The target is Protein yippee-like from Komagataella phaffii: MGLRNSVLLEAPQVVFGEKCITFGCKNCSTHLSQSKQVISDKYRGRLGNAFLVNKVVNILRGQAERRHMTTGLYMVCDIKCHQCKKVIGWEYLSADDDTQQFKVGKFILEANGIIYVQ

The starting binder is a nanobody, numbered sequentially along its chain: QVQLVESGGGLAQAGGSLRLSCAASGRDVSLMNMAWFRQPPGKEREFVAAGYAFSGSTYYADSVKGRFTISRDNAKNTVYLQMNSLKPEDTAVYYCAATMSVDFRKPENIQYWGQGTQVTVSS

Predicted starting complex, target first:
Amino acid sequence: MGLRNSVLLEAPQVVFGEKCITFGCKNCSTHLSQSKQVISDKYRGRLGNAFLVNKVVNILRGQAERRHMTTGLYMVCDIKCHQCKKVIGWEYLSADDDTQQFKVGKFILEANGIIYVQ
Amino acid sequence: QVQLVESGGGLAQAGGSLRLSCAASGRDVSLMNMAWFRQPPGKEREFVAAGYAFSGSTYYADSVKGRFTISRDNAKNTVYLQMNSLKPEDTAVYYCAATMSVDFRKPENIQYWGQGTQVTVSS
Repeated sequence: MGLRNSVLLEAPQVVFGEKCITFGCKNCSTHLSQSKQVISDKYRGRLGNAFLVNKVVNILRGQAERRHMTTGLYMVCDIKCHQCKKVIGWEYLSADDDTQQFKVGKFILEANGIIYVQ
Repeated sequence: QVQLVESGGGLAQAGGSLRLSCAASGRDVSLMNMAWFRQPPGKEREFVAAGYAFSGSTYYADSVKGRFTISRDNAKNTVYLQMNSLKPEDTAVYYCAATMSVDFRKPENIQYWGQGTQVTVSS
């Protein structure tokens, strides 16, 4: 199997005064998510700012692993762009701290791995 | 093509205030992240403040946090930097910047730069 079929998201636009921006892989521009999926843009990733987002597309999941974070222990898996295989963030699979359960099933997108797609 | 034009620089006393403006024009500029950088004498260009195009979130270098405020007027495509409690260390050429990159703290990720405006803070 060669290149993967990618889901295409809506082009960036202003709808009813709201900006709707599509995020893509910085390396290959494959669509990954949209600004409307951002729960918070105040998160930190490994190398800088990160977005907590509800949904992503066009990704592959890595191995599940335990990871220590400032808010406790989690099970996570890295997520990669399915075309170029660059790691772009992770998915929260479980959280040990009850106050952090809201993250489960959500994703981190690292700012240094994404761009606005035009 | 995007063009950025800064204004509002000049001479200020320590403890004083200045307000910088950056008028932005060009295709899709309303969808771009906007930032301020500065270059102190003899130093590399450094990040000052920025905001994401899609949200009201703002980010500041530690050295200016609490003293400087970035804001954006989308109707005028203008970004501002309100600089309060100025220090001699704030002396620099200030640059407006625009980019589609989410990682806007790095100068190499900036697509468009303004010409710069000099800010000089005397003690």

None of these binders has been made or tested; all structures and binding effects are predictions.

The first mutant is F54L/S57G, in the binder's CDR2. F54 nestles among the target's I21, F23, S35, V38, F51 and Y116, and S57 hydrogen-bonds to its D41. Following these edits, predicted binding is greatly reduced, and no reliable pose emerges. Leucine probably underfills the largely hydrophobic pocket, while glycine gives up a hydroxyl group.

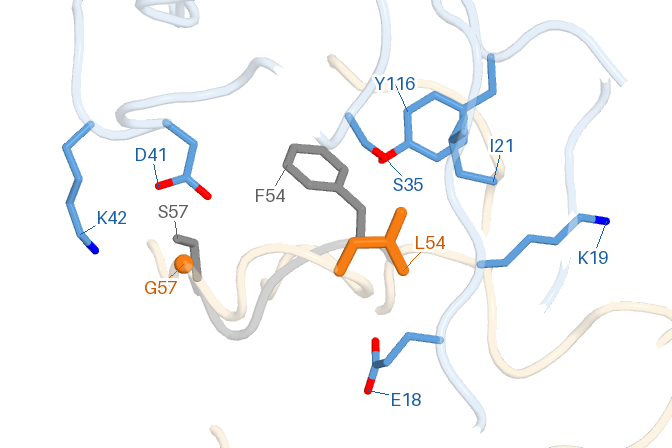
F54L/S57G near the target's K19, I21, D41 and Y116, with old side chains gray, new ones orange and target residues blue. Each close-up shows one of several predicted models, with close polar atoms joined by dashes; the discussion ignores those that don't recur across predictions.

S55K/D103V replaces a serine hydrogen-bonded to the target's D41 and a CDR3 aspartate resting against its N112. The modelled complex seems more loosely bound. K55 merely grazes the target's E18, and although V103 adds contact with its A111, the binder's Y52 loses a hydrogen bond to its N49. Lysine may be too long to serve the nearby D41.

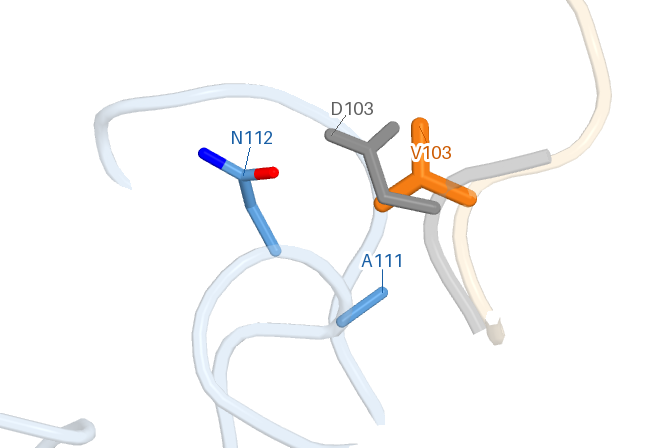
D103V beside the target's A111 and N112.

S55D/Y59K/V102A alters the same serine, a tyrosine that bonds to the target's D41 backbone and leans on its N49, and a valine lodged among its F51, A111, I114, I115 and Y116. The predicted change in binding is a decrease. D55 now sits near the target's acidic D41 and K59 near its basic K42, while A102 no longer reaches I115 or Y116. Repulsion and lost packing could both contribute.

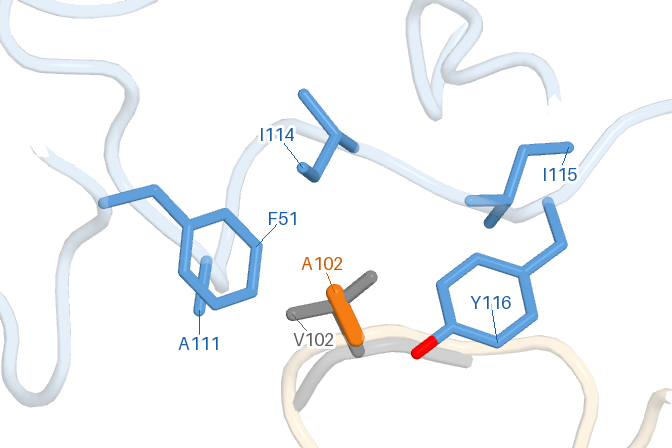
V102A among the target's F51, A111, I114, I115 and Y116.

F54W/R105G changes the binder's pocket-filling phenylalanine and an arginine with no lasting target contact. With these edits in place, the binder is predicted to fall far short of the working design, still the starting sequence. It cannot be placed with confidence. Tryptophan may be too bulky for the pocket, though glycine could also loosen CDR3.

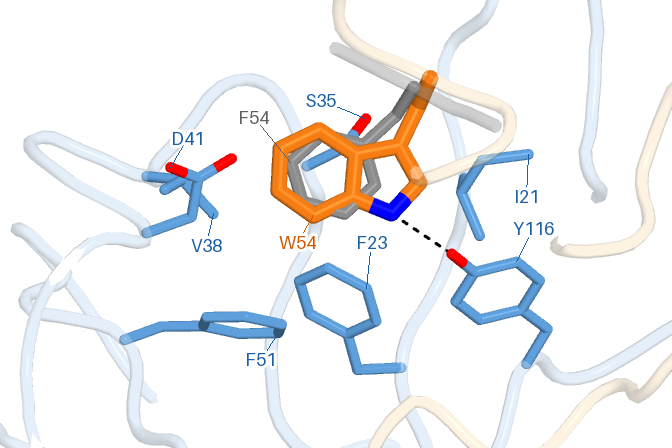
F54W among the target's I21, F23, V38, F51 and Y116.

In S57R/M100F, the serine is a partner of the target's D41, and the methionine lies against its Y116, paired backbone to backbone. Following these edits, computed binding is sharply reduced, with no dependable pose. Either a long arginine or a rigid ring might crowd its site.

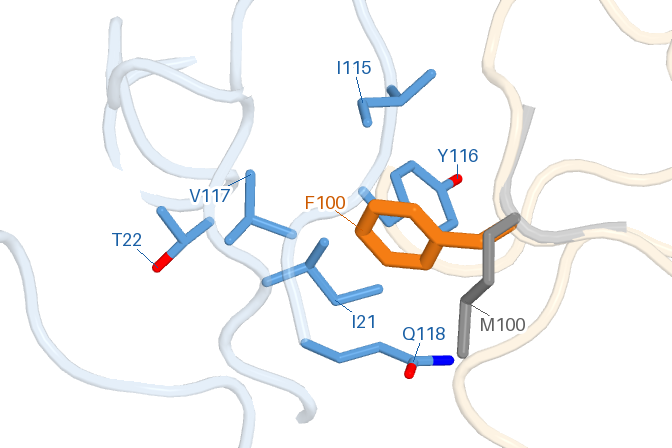
M100F laid onto the earlier design's pose, near the target's I115, Y116, V117 and Q118.

S101V/V102L/K106R lies wholly in CDR3. S101 only brushes the target's I115, V102 occupies the hydrophobic patch around its F51 and I114, and K106 has no stable partner. The modelled complex seems more tightly bound, and this mutant becomes the working design. V101 rests against the target's K26 and I115, L102 adds contact with its F23 and a backbone bond to I114, and R106 skims L47 and N112. The binder's A53 and F54 also gain backbone bonds to the target's Y116. Fuller hydrophobic coverage of the target's last strand is a plausible reason, though no edit can be credited alone.

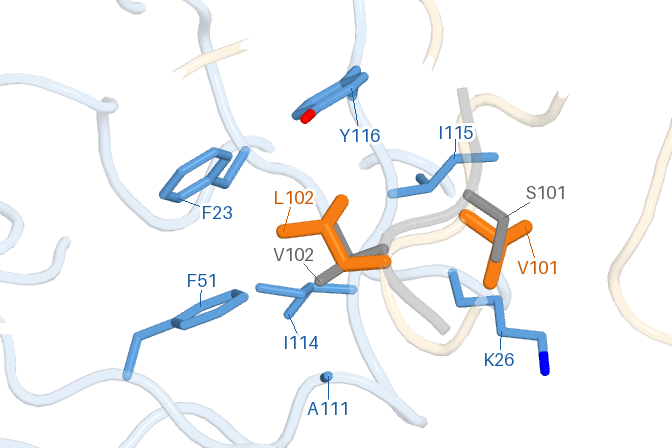
V102L and S101V with the target's F23, K26, F51, I114 and I115.

M32Y/M100R replaces a CDR1 methionine at the fringe of the target's Y116 and a CDR3 methionine that now lies against its I115 and Y116, still backbone-paired with the latter. The predicted change in binding is an increase, and both edits are carried forward. Y32 remains peripheral and R100 keeps the methionine's contacts, while the binder's L31 regains a contact with the target's P12 lost in the previous step. These small shifts do not explain the gain.

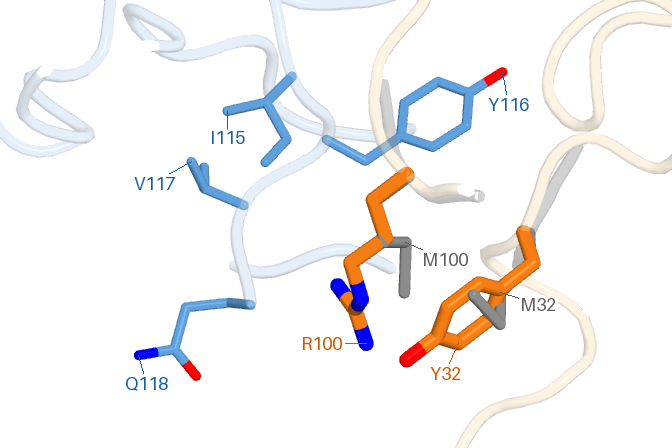
M100R and M32Y near the target's I115, Y116, V117 and Q118.

Next comes Y52K/S55H/D103N. Y52 lies against the target's D41 and F51 and hydrogen-bonds to its N49; S55 also bonds to D41; D103 contacts the target's A111 and N112, with a backbone bond to A111. This binder is expected to underperform the working design by a wide margin, and its pose is unresolved. Losing the tyrosine's ring and hydroxyl together is one possible cause among the three edits.

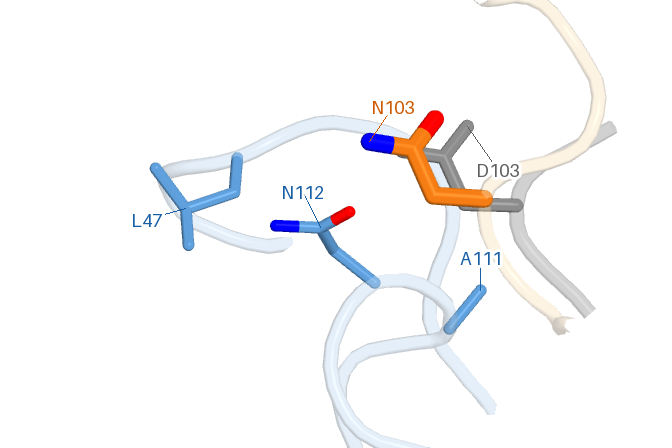
D103N laid onto the earlier design's pose, near the target's L47, A111 and N112.

L31D/L102F changes two leucines, one touching the target's P12 and I21, the other filling the hydrophobic patch and bonding to the backbone of its I114. Following these edits, predicted binding is much reduced. D31 trades its nonpolar contacts for a salt bridge with the target's K19, and the binder's S30 loses its backbone bond to that lysine. F102 keeps the leucine's neighbours but not the bond to I114, suggesting that the ring pushes the backbones apart.

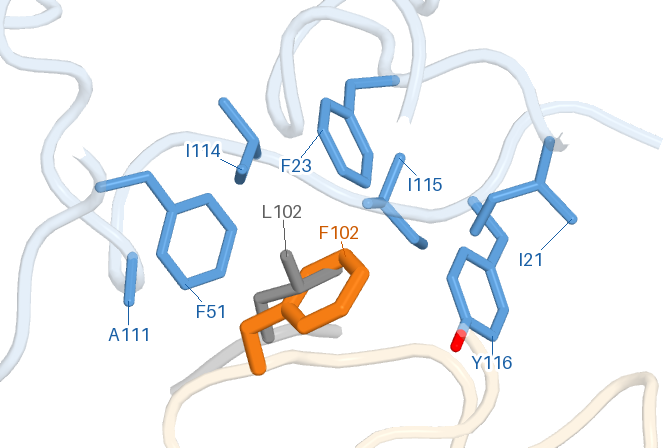
L102F among the target's F23, F51, A111, I114, I115 and Y116.

L31I/R100L alters the leucine on the target's P12 and I21 and the arginine along its I115 and Y116. The modelled complex seems far more loosely bound. I31 retains only I21, L100 keeps the arginine's contacts, and the binder's D103 lets go of the target's A111. Branching close to the backbone may suit position 31 poorly, but the contacts account only partly for so large a drop.

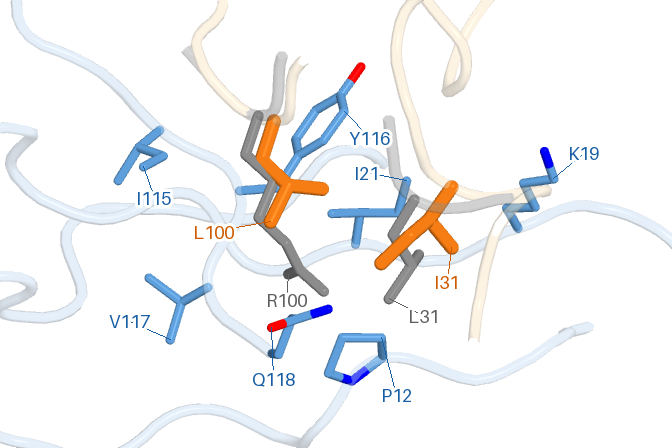
R100L and L31I with the target's P12, I21, I115 and Y116.

In Y59W/L102S, the tyrosine bonds to the target's D41 backbone and leans on its K42, and the leucine fills the hydrophobic patch. The predicted change in binding is a decrease. W59 touches the target's K42 and N49 but forfeits the hydrogen bond. S102 keeps its backbone bond yet loses the target's F23, I115 and Y116, and the binder's A53 and F54 lose their bonds to Y116. Like alanine, serine is probably too small here.

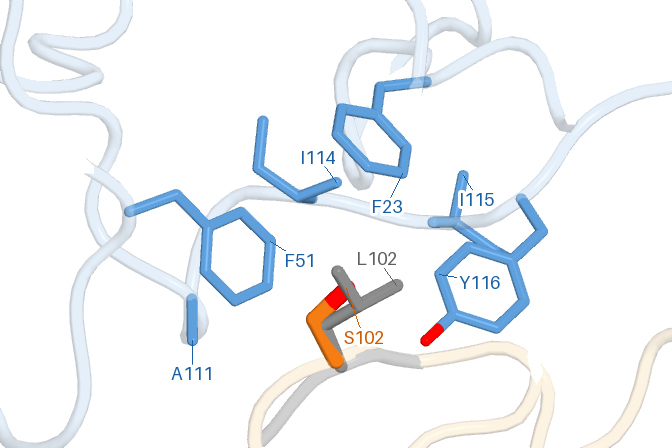
L102S among the target's F23, F51, A111, I114, I115 and Y116.

D103G/R106P/Q111L replaces the aspartate against the target's A111 and N112, an arginine now hydrogen-bonded to its L47 backbone, and a binder glutamine without regular contacts. This binder is predicted to underperform the working design. G103 retains only the backbone bond to A111, P106 loses L47 and just grazes N112, and the new leucine finds no partner. Proline cannot donate a hydrogen bond and may also distort the loop.

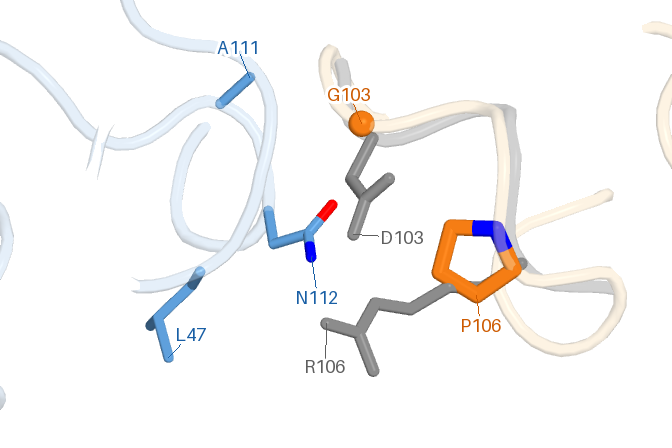
D103G and R106P near the target's L47, A111 and N112.

Y52F/D103N removes the hydroxyl that bonds to the target's N49 and neutralizes the aspartate beside its A111 and N112. Following these edits, computed binding is strongly reduced. F52 still lies against the target's D41 and F51, but the bond to N49 is gone. N103 gains a hydrogen bond to N112 while losing the backbone bond to A111. Either lost bond could matter, and both edits of Y52 come paired with D103N, so the blame cannot be divided.

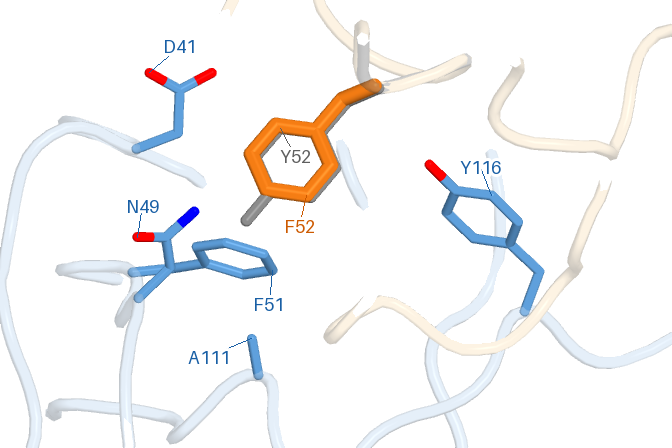
Y52F with the target's D41, N49 and F51.

S30D/R100L changes a serine whose backbone bonds to the target's K19 and, again, the arginine along its I115 and Y116. The modelled complex seems more loosely bound. Both new residues preserve those contacts, and D30 forms no salt bridge; the binder's Y52 slips off the target's D41. The cause is unclear, though both mutants containing R100L lose ground.

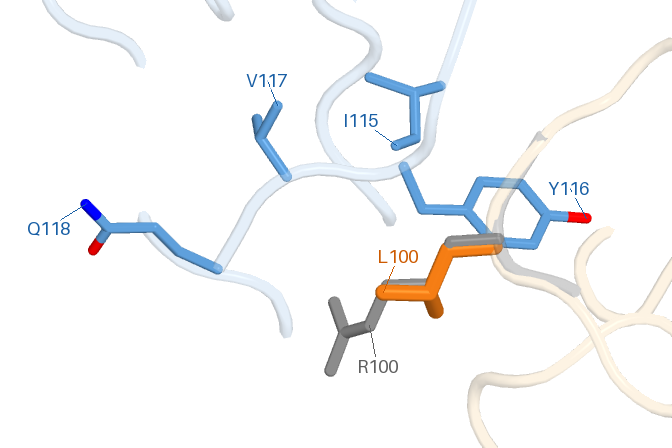
R100L beside the target's I115, Y116, V117 and Q118.

In N33D/V101S/D103G, the asparagine touches and hydrogen-bonds to the target's Y116, the valine rests on its K26 and I115, and the aspartate meets its A111 and N112. The predicted change in binding is essentially none, and the working design stays. D33 does what asparagine did, S101 only brushes the target's I114 and I115, and G103 keeps the backbone bond to A111. The side chains at 101 and 103 may be dispensable, unless D33 or an added bond from the binder's Y59 to the target's D41 offsets their loss.

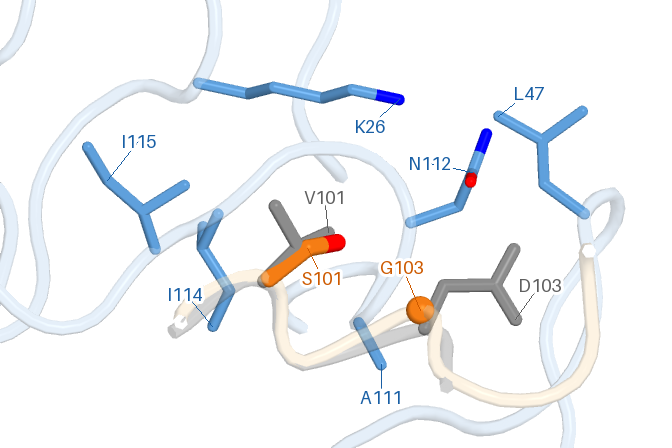
D103G and V101S near the target's K26, A111, N112, I114 and I115.

L31Y/D103S replaces the leucine on the target's P12 and I21 and the aspartate at its A111 and N112. This binder is expected to trail the working design. Y31 exchanges P12 for the target's K19. S103 keeps the backbone bond and adds a hydrogen bond to N112, while the binder's R106 loses the target's L47. Since a mutant with glycine at 103 holds level, the bulky tyrosine is the likelier liability.

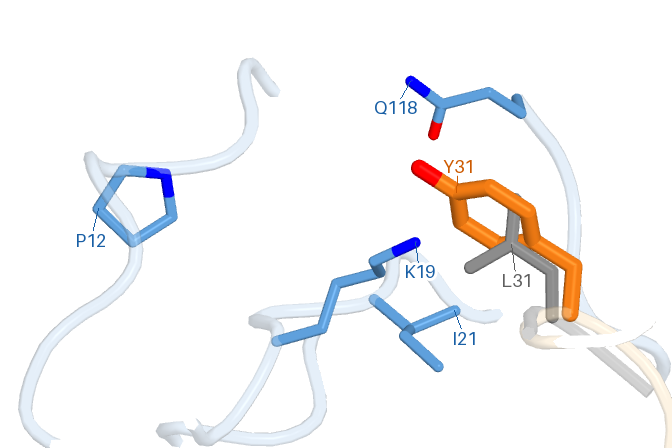
L31Y near the target's P12, K19, I21 and Q118.

F104H/R106K alters a phenylalanine in marginal contact with the target's N49 and the arginine bonded to its L47 backbone. Following these edits, predicted binding is greatly reduced. K106 maintains that bond and H104 has no persistent contact, so the interface offers little explanation. F104 may support the shape of CDR3 from within the binder.

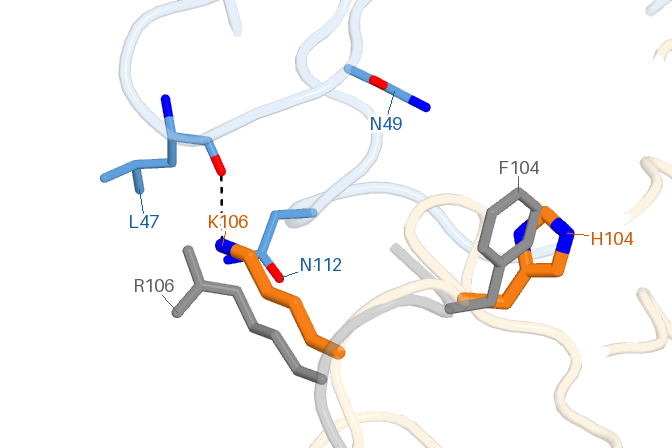
R106K and F104H near the target's L47, N49 and N112.

Y59L/L102V replaces the tyrosine at the target's D41 and K42 and the leucine in the hydrophobic patch. The modelled complex seems more tightly bound, and the edits are kept. L59 only skims the target's N49, while V102 holds all the leucine's contacts, including F23 and the backbone bond to I114. The binder's L31 gains the target's Q118 and R106 gains its N112, though R100 loses its packing with I115 and Y116. Valine seems sufficient for the patch, and the gain may reflect a slight reseating of the binder.

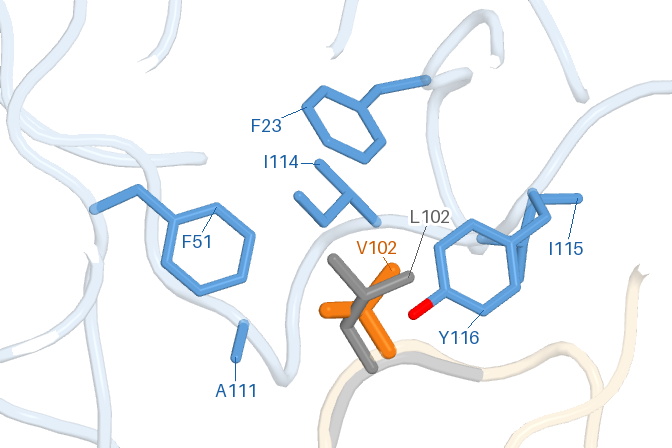
L102V among the target's F23, F51, A111, I114, I115 and Y116.

This mutant is the best overall, with a confidently modelled interface and predicted binding far stronger than at the start. It carries M32Y/Y59L/M100R/S101V/K106R, with valine restored at 102: QVQLVESGGGLAQAGGSLRLSCAASGRDVSLYNMAWFRQPPGKEREFVAAGYAFSGSTLYADSVKGRFTISRDNAKNTVYLQMNSLKPEDTAVYYCAATRVVDFRRPENIQYWGQGTQVTVSS

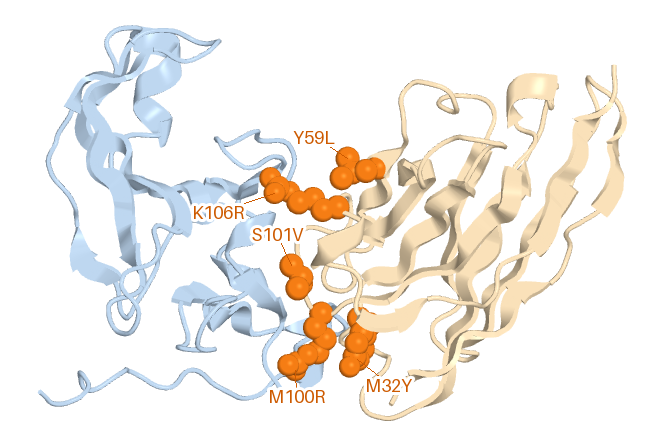
The final complex, with the target pale blue, the binder pale orange and side chains that differ from the start as orange spheres.

For this target, the predictions favor two well-fitted hydrophobic anchors: phenylalanine at binder position 54, in the pocket lined by the target's I21, F23, V38, F51 and Y116, and valine or leucine at 102, against its F51 and I114 to Y116. Mutants with smaller or larger residues at either site fare worse, although every edit comes with others. The binder's backbone at 100, 102 and 103 should stay paired with the target's Y116, I114 and A111.

Around this core, the predictions favor leucine at binder position 31 for the target's P12 and I21, asparagine or aspartate at 33 for its Y116, tyrosine at 52 for N49 and F51, and serines at 55 and 57 near D41. They also favor arginine at 100 and 106 and phenylalanine at 104, for reasons less evident from the contacts. Positions 59 and 101 appear more forgiving. The things to avoid are like charges beside the target's D41 and K42, asparagine at binder position 103, and trading a snug nonpolar contact or a backbone bond for a new polar interaction at the rim.